Nanobody mutants against an archaeal Lrp/AsnC family transcriptional regulator

Target, an Lrp/AsnC family transcriptional regulator from Archaea: MITCYVLINVESKHEEQVFKELYALKEVEGIQEVFGQYDIIIKTSAENITTLRKQVIEKIRGVRGVLHSTTLITAEGGR
Starting nanobody, with both chains numbered sequentially from their first residue: QVQLQESGGGLVQPGGSLRLSCAASGFTFSTYLMGWFRQAPGKEREFVAASGGIDGATNYADSVKGRFTISTDNAKNTVYLQMNSLNSGDTAVYYCAASVFILRNPEDAKKYDYWGQGTQVTVSS

Everything said here about structure or binding comes from computer predictions; none of it was measured in a lab.

1. The D55F mutation, in CDR2, seemed to do nothing for predicted affinity, measured against the working design (the best so far, here the starting nanobody). The binder's Asp55 made only marginal contact with the target's Lys20, while Phe55 packed against it. One more contact with a flexible, charged side chain may simply be worth little. The working design stayed as it was.

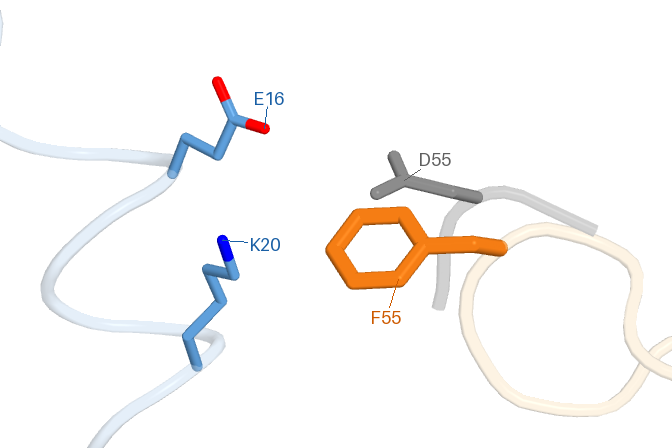
Close-up of D55F, with the old side chain in gray, the new one in orange and the target's Glu16 and Lys20 in blue. Here and below, any dashes link polar atoms that lie close in one sampled model; a bond that most other predictions lack is treated as absent in the text.

2. After L103R + R104W, both in CDR3, the binder was predicted to show a large loss in affinity relative to the working design, so the pair was dropped. Leu103 had sat lightly against the target's Tyr23, Glu29 and Gly30. Arg104 did more: its side chain hydrogen-bonded to the backbone of Tyr23, Leu25 and Val28, it packed on Lys26 and Glu29, and its backbone paired with that of Glu29. The mutant gave no reliable pose, so its new contacts can't be read. Tryptophan can't replace arginine's charge, but this mutant can't say which mutation did the damage.

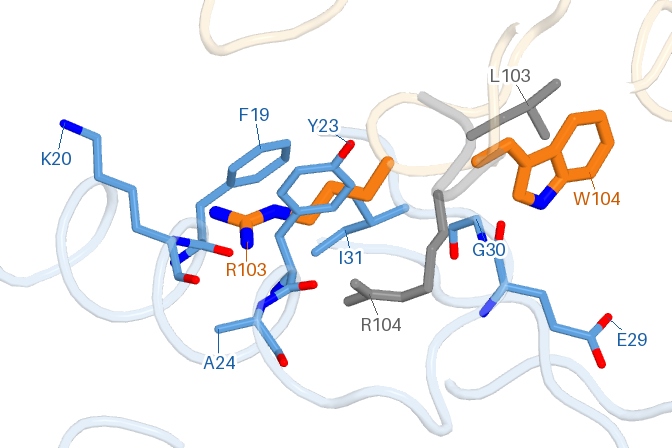
Close-up of L103R + R104W laid onto the earlier design's pose, with target residues including Tyr23, Glu29 and Gly30.

3. F101Q, applied to this binder, was predicted to yield a far looser binder of the target, and it was not kept. Phe101, in CDR3, packed on the target's Tyr5, Gly30, Ile31, Ile41 and Lys43. Glutamine is polar and has no ring, so it probably suited this largely apolar patch poorly. The model could not place the mutant with any confidence.

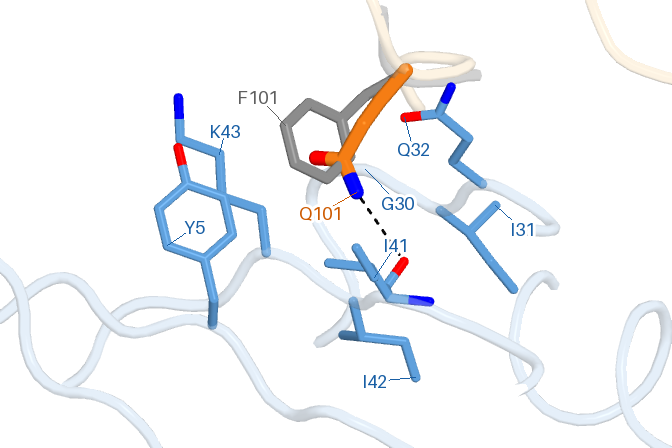
Close-up of F101Q, with target residues including Tyr5, Ile31, Ile41 and Lys43.

4. The L103R mutation, this time alone, seemed to hurt badly in the predictions, and the working design was unchanged. Leu103 had only light contact with Tyr23, Glu29 and Gly30, yet the mutant lost its dependable pose. So this mutation is enough by itself for a collapse like the one in paragraph 2, which leaves the part played by R104W open. A long, charged side chain was probably hard to fit where a compact apolar one had been.

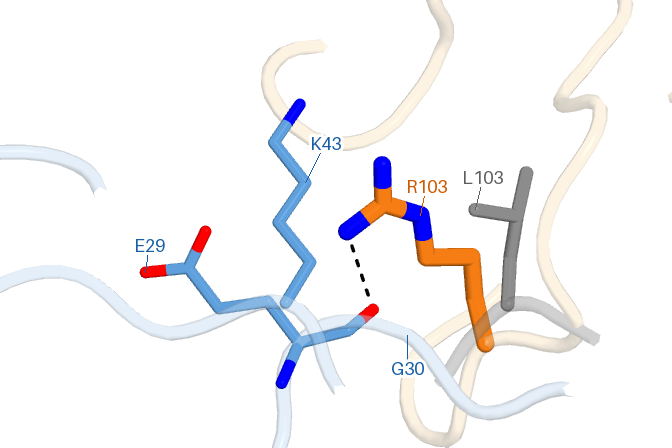
Close-up of L103R, with the target's Glu29, Gly30 and Lys43.

5. After I54Y + D55W, neighbors in CDR2, the binder was predicted to show a gain in affinity over the working design, and both mutations were carried forward. Ile54 had packed on the target's Phe19 and Lys20, and Tyr54 held no lasting contact there. Trp55, by contrast, packed on Glu15, Glu16, Phe19 and Glu33 and hydrogen-bonded to Glu16, where Asp55 had done almost nothing. Swapping a negative charge for a large aromatic beside several glutamates is a likely reason, though the two mutations were not separated.

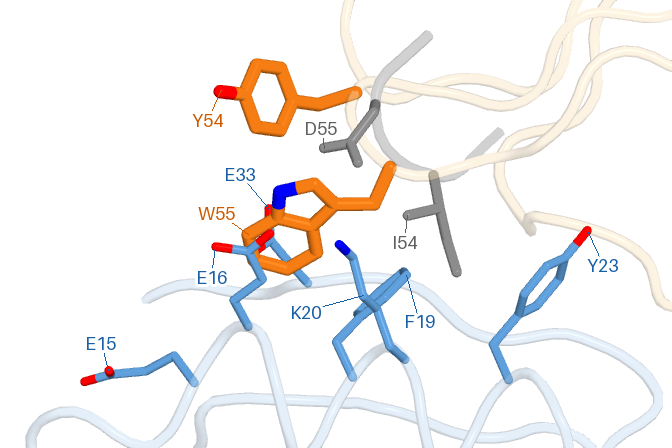
Close-up of I54Y + D55W, with target residues including Glu16, Phe19, Lys20 and Glu33.

6. Y32H + R104Y, applied to this binder, was predicted to yield a much looser binder of the target, and was discarded. Tyr32, in CDR1, only brushed the target's Gln32. Arg104 was hydrogen-bonded through its side chain to the backbone of Tyr23 and Leu25, packed on Ala24 and Glu29, and paired backbone to backbone with Glu29. No trustworthy pose came out for the mutant. Losing arginine's positive charge beside Glu29 may have mattered, but Y32H came along with it.

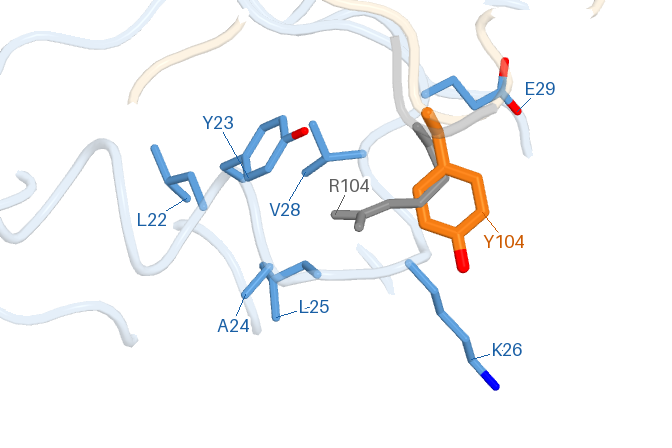
Close-up of R104Y, with target residues including Tyr23, Leu25, Val28 and Glu29.

7. The W55D + F101L mutations seemed to hurt, by prediction, and the working design stood. Asp55 lost all of Trp55's contacts with Glu15, Glu16, Phe19 and Glu33. Leu101 kept Gly30 and Lys43 but gave up Tyr5, Ile31 and Ile41. Tyr54 swung into use, packing on Lys20 and Tyr23, evidently without making up the difference. Both mutations removed aromatic surface, and their shares can't be divided.

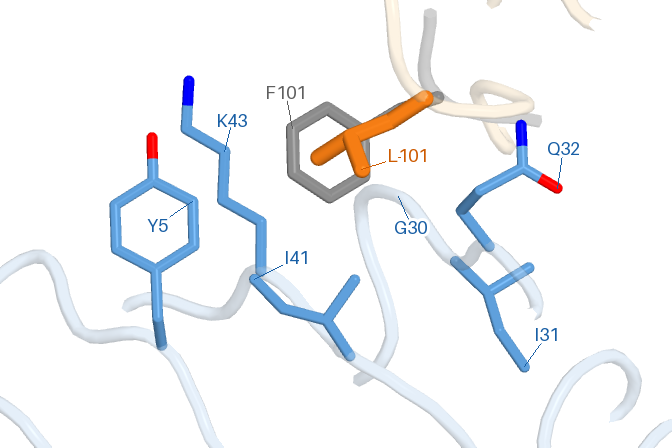
Close-up of F101L, with target residues including Tyr5, Ile31, Ile41 and Lys43.

8. After Y32H + F101Q, the binder was predicted to show a severe loss in affinity relative to the working design, which was retained. Tyr32 still had just a glancing contact with Gln32, while Phe101 filled the patch formed by Tyr5, Gly30, Ile31, Ile41 and Lys43. The mutant had no pose worth trusting. F101Q had already been just as damaging alone, so this says little about Y32H.

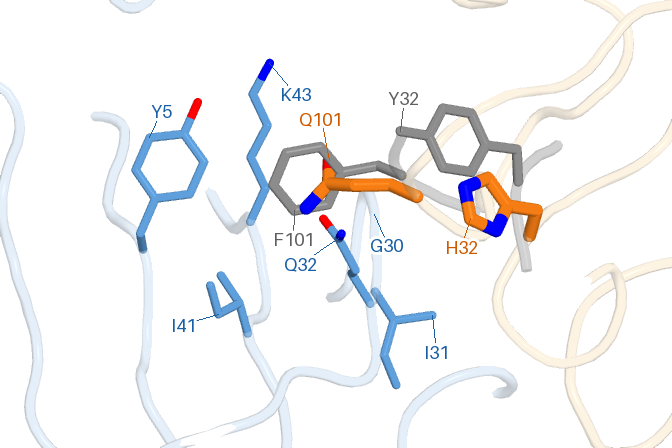
Close-up of Y32H + F101Q, with target residues including Tyr5, Gln32, Ile41 and Lys43.

9. V100F, applied to this binder, was predicted to yield a tighter binder of the target, and became part of the working design. Val100, in CDR3, had given only a backbone hydrogen bond to the target's Gln32. Phe100 kept that bond and added packing on Gln32 and Ile41, while Trp55 lost its packing on Glu33. The larger apolar surface probably accounts for the gain.

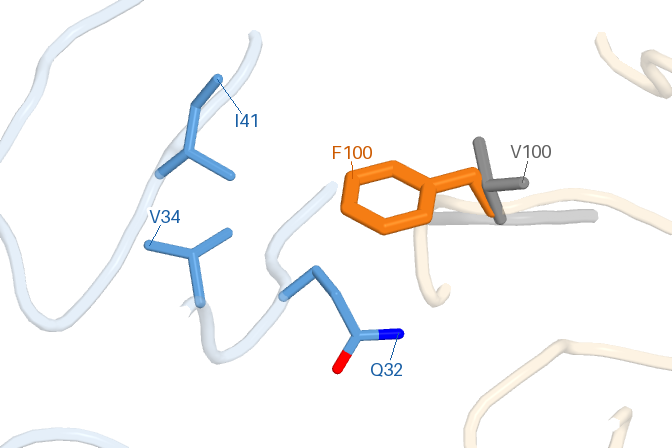
Close-up of V100F, with the target's Gln32, Val34 and Ile41.

10. The F100E + F101V mutations seemed to hurt greatly in the predictions, and neither was kept. Phe100 had packed on Gln32 and Ile41, and Phe101 on Tyr5, Gly30, Ile31, Ile41 and Lys43. The mutant could not be posed reliably. Putting a charge at 100 and a smaller side chain at 101 removed two aromatic rings at once, a plausible cause, though not one that can be pinned on either position.

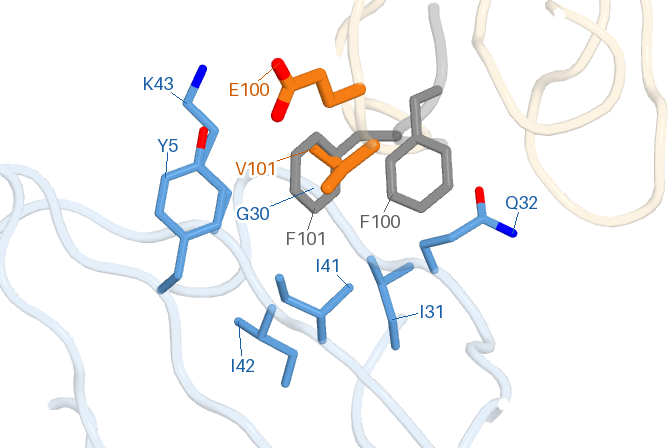
Close-up of F100E + F101V, with target residues including Tyr5, Ile31, Gln32 and Ile41.

11. After F100W, the binder was predicted to show parity in affinity with the working design, so Phe100 stayed. Trp100 kept the backbone hydrogen bond to Gln32 and the packing on it, but traded Ile41 for Val34. Elsewhere, Tyr54 packed on Glu33 and Leu103 gained a backbone hydrogen bond to Tyr23, while Arg104 lost its side-chain bond to the backbone of Val28. Another large aromatic seems to serve equally well here.

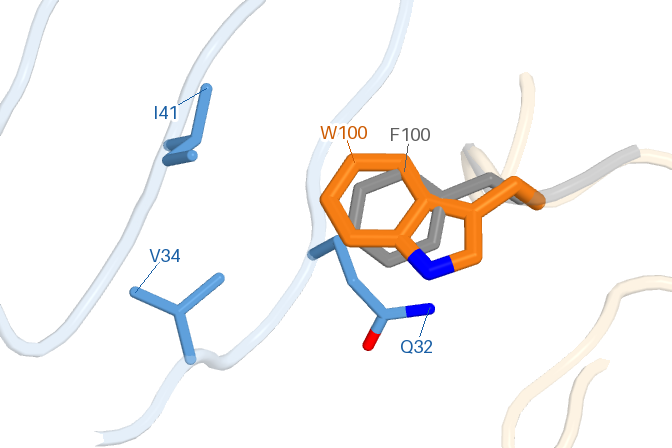
Close-up of F100W, with the target's Gln32, Val34 and Ile41.

12. T31A + K111F, applied to this binder, was predicted to yield a looser binder of the target, and was set aside. In CDR1, Ala31 kept the hydrogen bond to Gln32, as expected for a bond made by the backbone. In CDR3, Lys111 had sat near the target's Lys43, a like charge, and Phe111 made no stable contact. Arg104 also lost its bond to the backbone of Val28. Removing an apparent charge clash did not help, and the contacts don't clearly explain why.

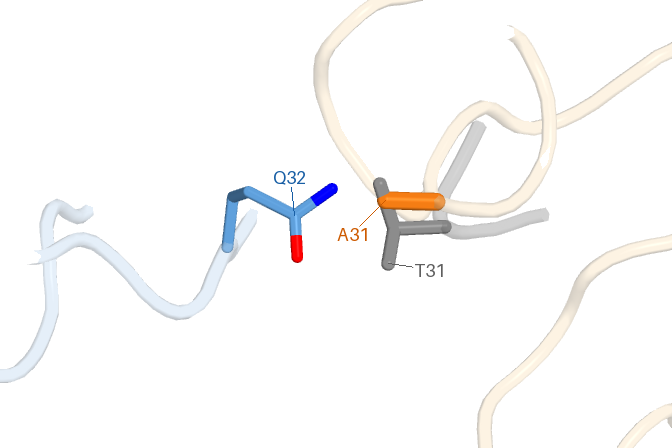
Close-up of T31A, with the target's Gln32.

13. The F101I + Y112M mutations seemed, by prediction, to hurt severely, and the working design was kept. Phe101 had its usual packing on Tyr5, Gly30, Ile31, Ile41 and Lys43, while Tyr112, also in CDR3, had no steady contact with the target. The mutant's pose could not be trusted. Isoleucine is apolar but lacks a ring, which may be the problem, although Y112M can't be ruled out.

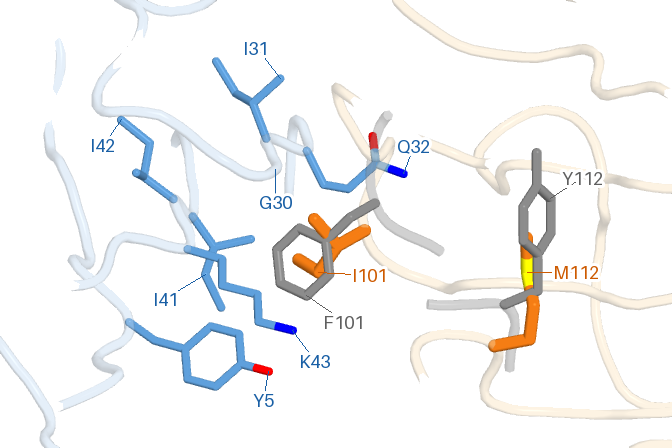
Close-up of F101I + Y112M, with target residues including Tyr5, Ile31, Ile41 and Lys43.

14. After F29V + L33Q, both in CDR1, the binder was predicted to show a gain in affinity over the working design, and both mutations were carried forward. Neither position touched the target before or after. Elsewhere, Trp55 gained a hydrogen bond to Glu33, and Lys111 formed a salt bridge with Glu29. Any benefit must be indirect, and the contacts don't show how it arose or which mutation mattered.

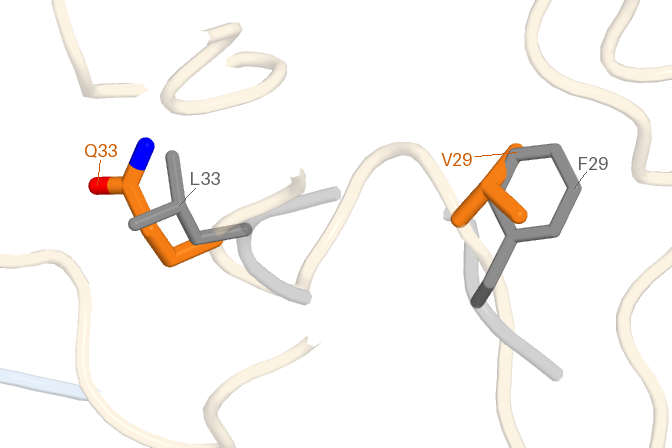
Close-up of F29V + L33Q, where no target residue is close enough to be drawn.

15. G56Q + F101V, applied to this binder, was predicted to yield a far looser binder of the target, and was rejected. Gly56, in CDR2, had grazed Tyr23, and Gln56 held nothing steadily. Val101 kept Gly30, Ile31 and Lys43 but lost Tyr5 and Ile41. Tyr54 packed on Glu33 and Trp55 on Lys20, but Trp55's hydrogen bond to Glu33 was gone. Valine is probably too small to cover the patch, though G56Q may have contributed.

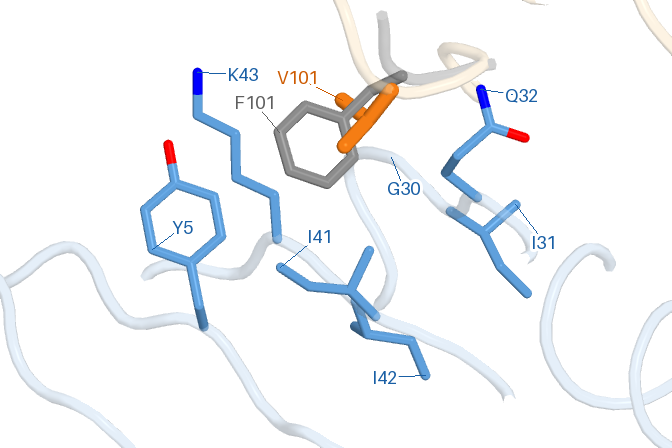
Close-up of F101V, with target residues including Tyr5, Gly30, Ile31 and Ile41.

16. The I102S + L103V mutations, in CDR3, seemed to hurt strongly in the predictions, and the working design did not change. Ile102 had packed on Tyr23 and Ile31 while pairing backbone to backbone with Ile31. Ser102 kept only the pairing. Val103 gained a backbone hydrogen bond to Tyr23, but Arg104 lost both its packing on Glu29 and its backbone pairing there, and Trp55 lost its bond to Glu33. Small, polar serine offers little apolar surface, a likely part of the loss.

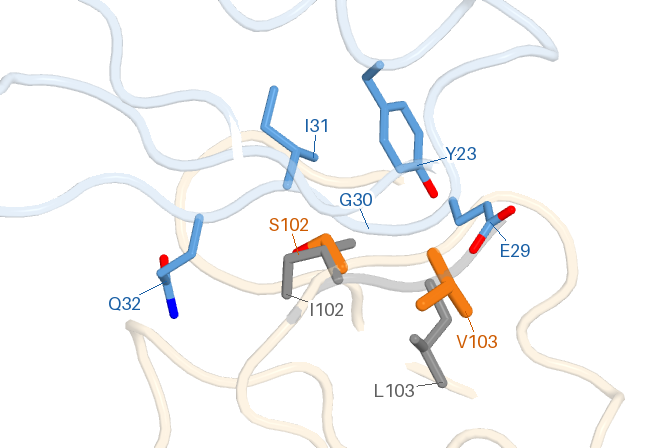
Close-up of I102S + L103V, with target residues including Tyr23, Glu29 and Ile31.

17. After Y32K + R104E, the binder was predicted to show a very large loss in affinity relative to the working design, so neither mutation was kept. Tyr32 had barely met Gln32. Arg104 packed on Lys26 and Glu29 and paired with Glu29 through the backbone. The mutant had no dependable pose. Glutamate would set a negative charge near Glu29, a plausible source of repulsion, but Y32K was never tested apart from it.

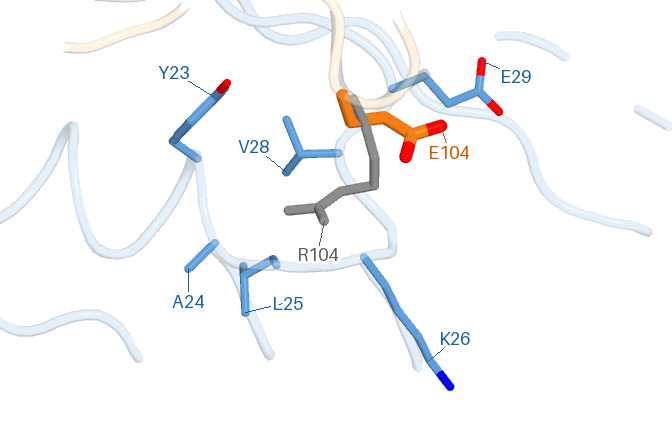
Close-up of R104E, with target residues including Tyr23, Lys26, Val28 and Glu29.

18. T31L + F100H, applied to this binder, was predicted to yield a much looser binder of the target, and was not adopted. Leu31 and His100 both preserved their backbone hydrogen bonds to Gln32, but His100 lost Phe100's packing on Gln32 and Ile41. Histidine's smaller, more polar ring probably suits that spot less well, though T31L may share the blame.

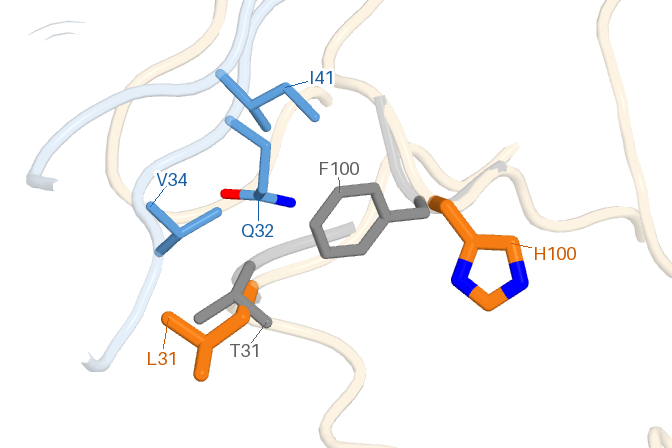
Close-up of T31L + F100H, with the target's Gln32, Val34 and Ile41.

19. The W55G mutation seemed to hurt, by prediction, and Trp55 was retained. It had packed on Glu16 and Phe19 and hydrogen-bonded to Glu33, and glycine, with no side chain, held nothing. Tyr54 moved onto Phe19, Lys20 and Tyr23, but this apparently did not compensate for the lost tryptophan.

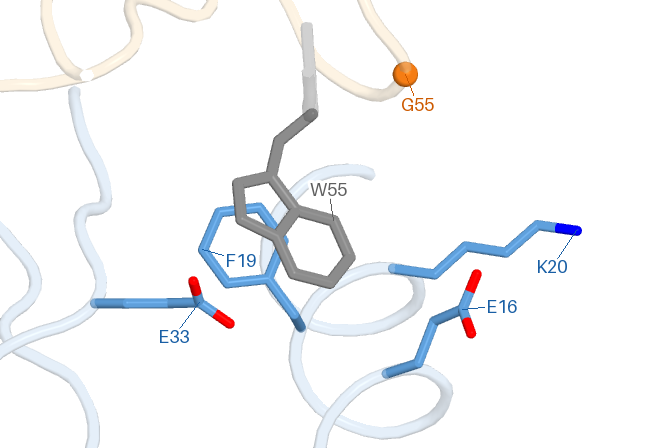
Close-up of W55G, with the target's Glu16, Phe19, Lys20 and Glu33.

The best design overall was therefore the one from paragraph 14, carrying F29V, L33Q, I54Y, D55W and V100F, and it was predicted to bind far better than the starting nanobody: QVQLQESGGGLVQPGGSLRLSCAASGFTVSTYQMGWFRQAPGKEREFVAASGGYWGATNYADSVKGRFTISTDNAKNTVYLQMNSLNSGDTAVYYCAASFFILRNPEDAKKYDYWGQGTQVTVSS

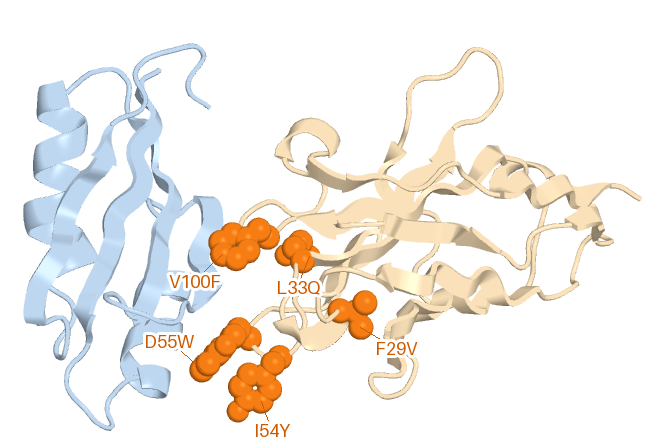
The whole final complex, with the target in pale blue, the binder in pale orange and the side chains that differ from the start as orange spheres.

What this target wants from a binder, as far as the predictions go, is mostly a well-filled CDR3. They favor phenylalanine at 101, over the target's Tyr5, Ile31 and Ile41: glutamine failed there alone, and leucine, valine and isoleucine all appeared in losing mutants, though always with a partner mutation. Position 100 favors a large aromatic, Phe or Trp, with the backbone bonded to Gln32; the mutants with Glu or His there did badly, again in company. Position 102 appears to want an apolar side chain against Tyr23 and Ile31, and 103 should not be arginine. Arginine at 104, beside Glu29, looks worth keeping, but no replacement was tested without a second mutation.

In CDR2, the predictions favor tryptophan at 55, near Glu16, Phe19 and Glu33. Phenylalanine there brought no gain in the starting design, and glycine cost affinity. At 31, the bond to Gln32 comes from the backbone and survived every side chain tried. The gain from F29V + L33Q is a reminder that residues away from the interface can matter too, even when the contacts don't say why.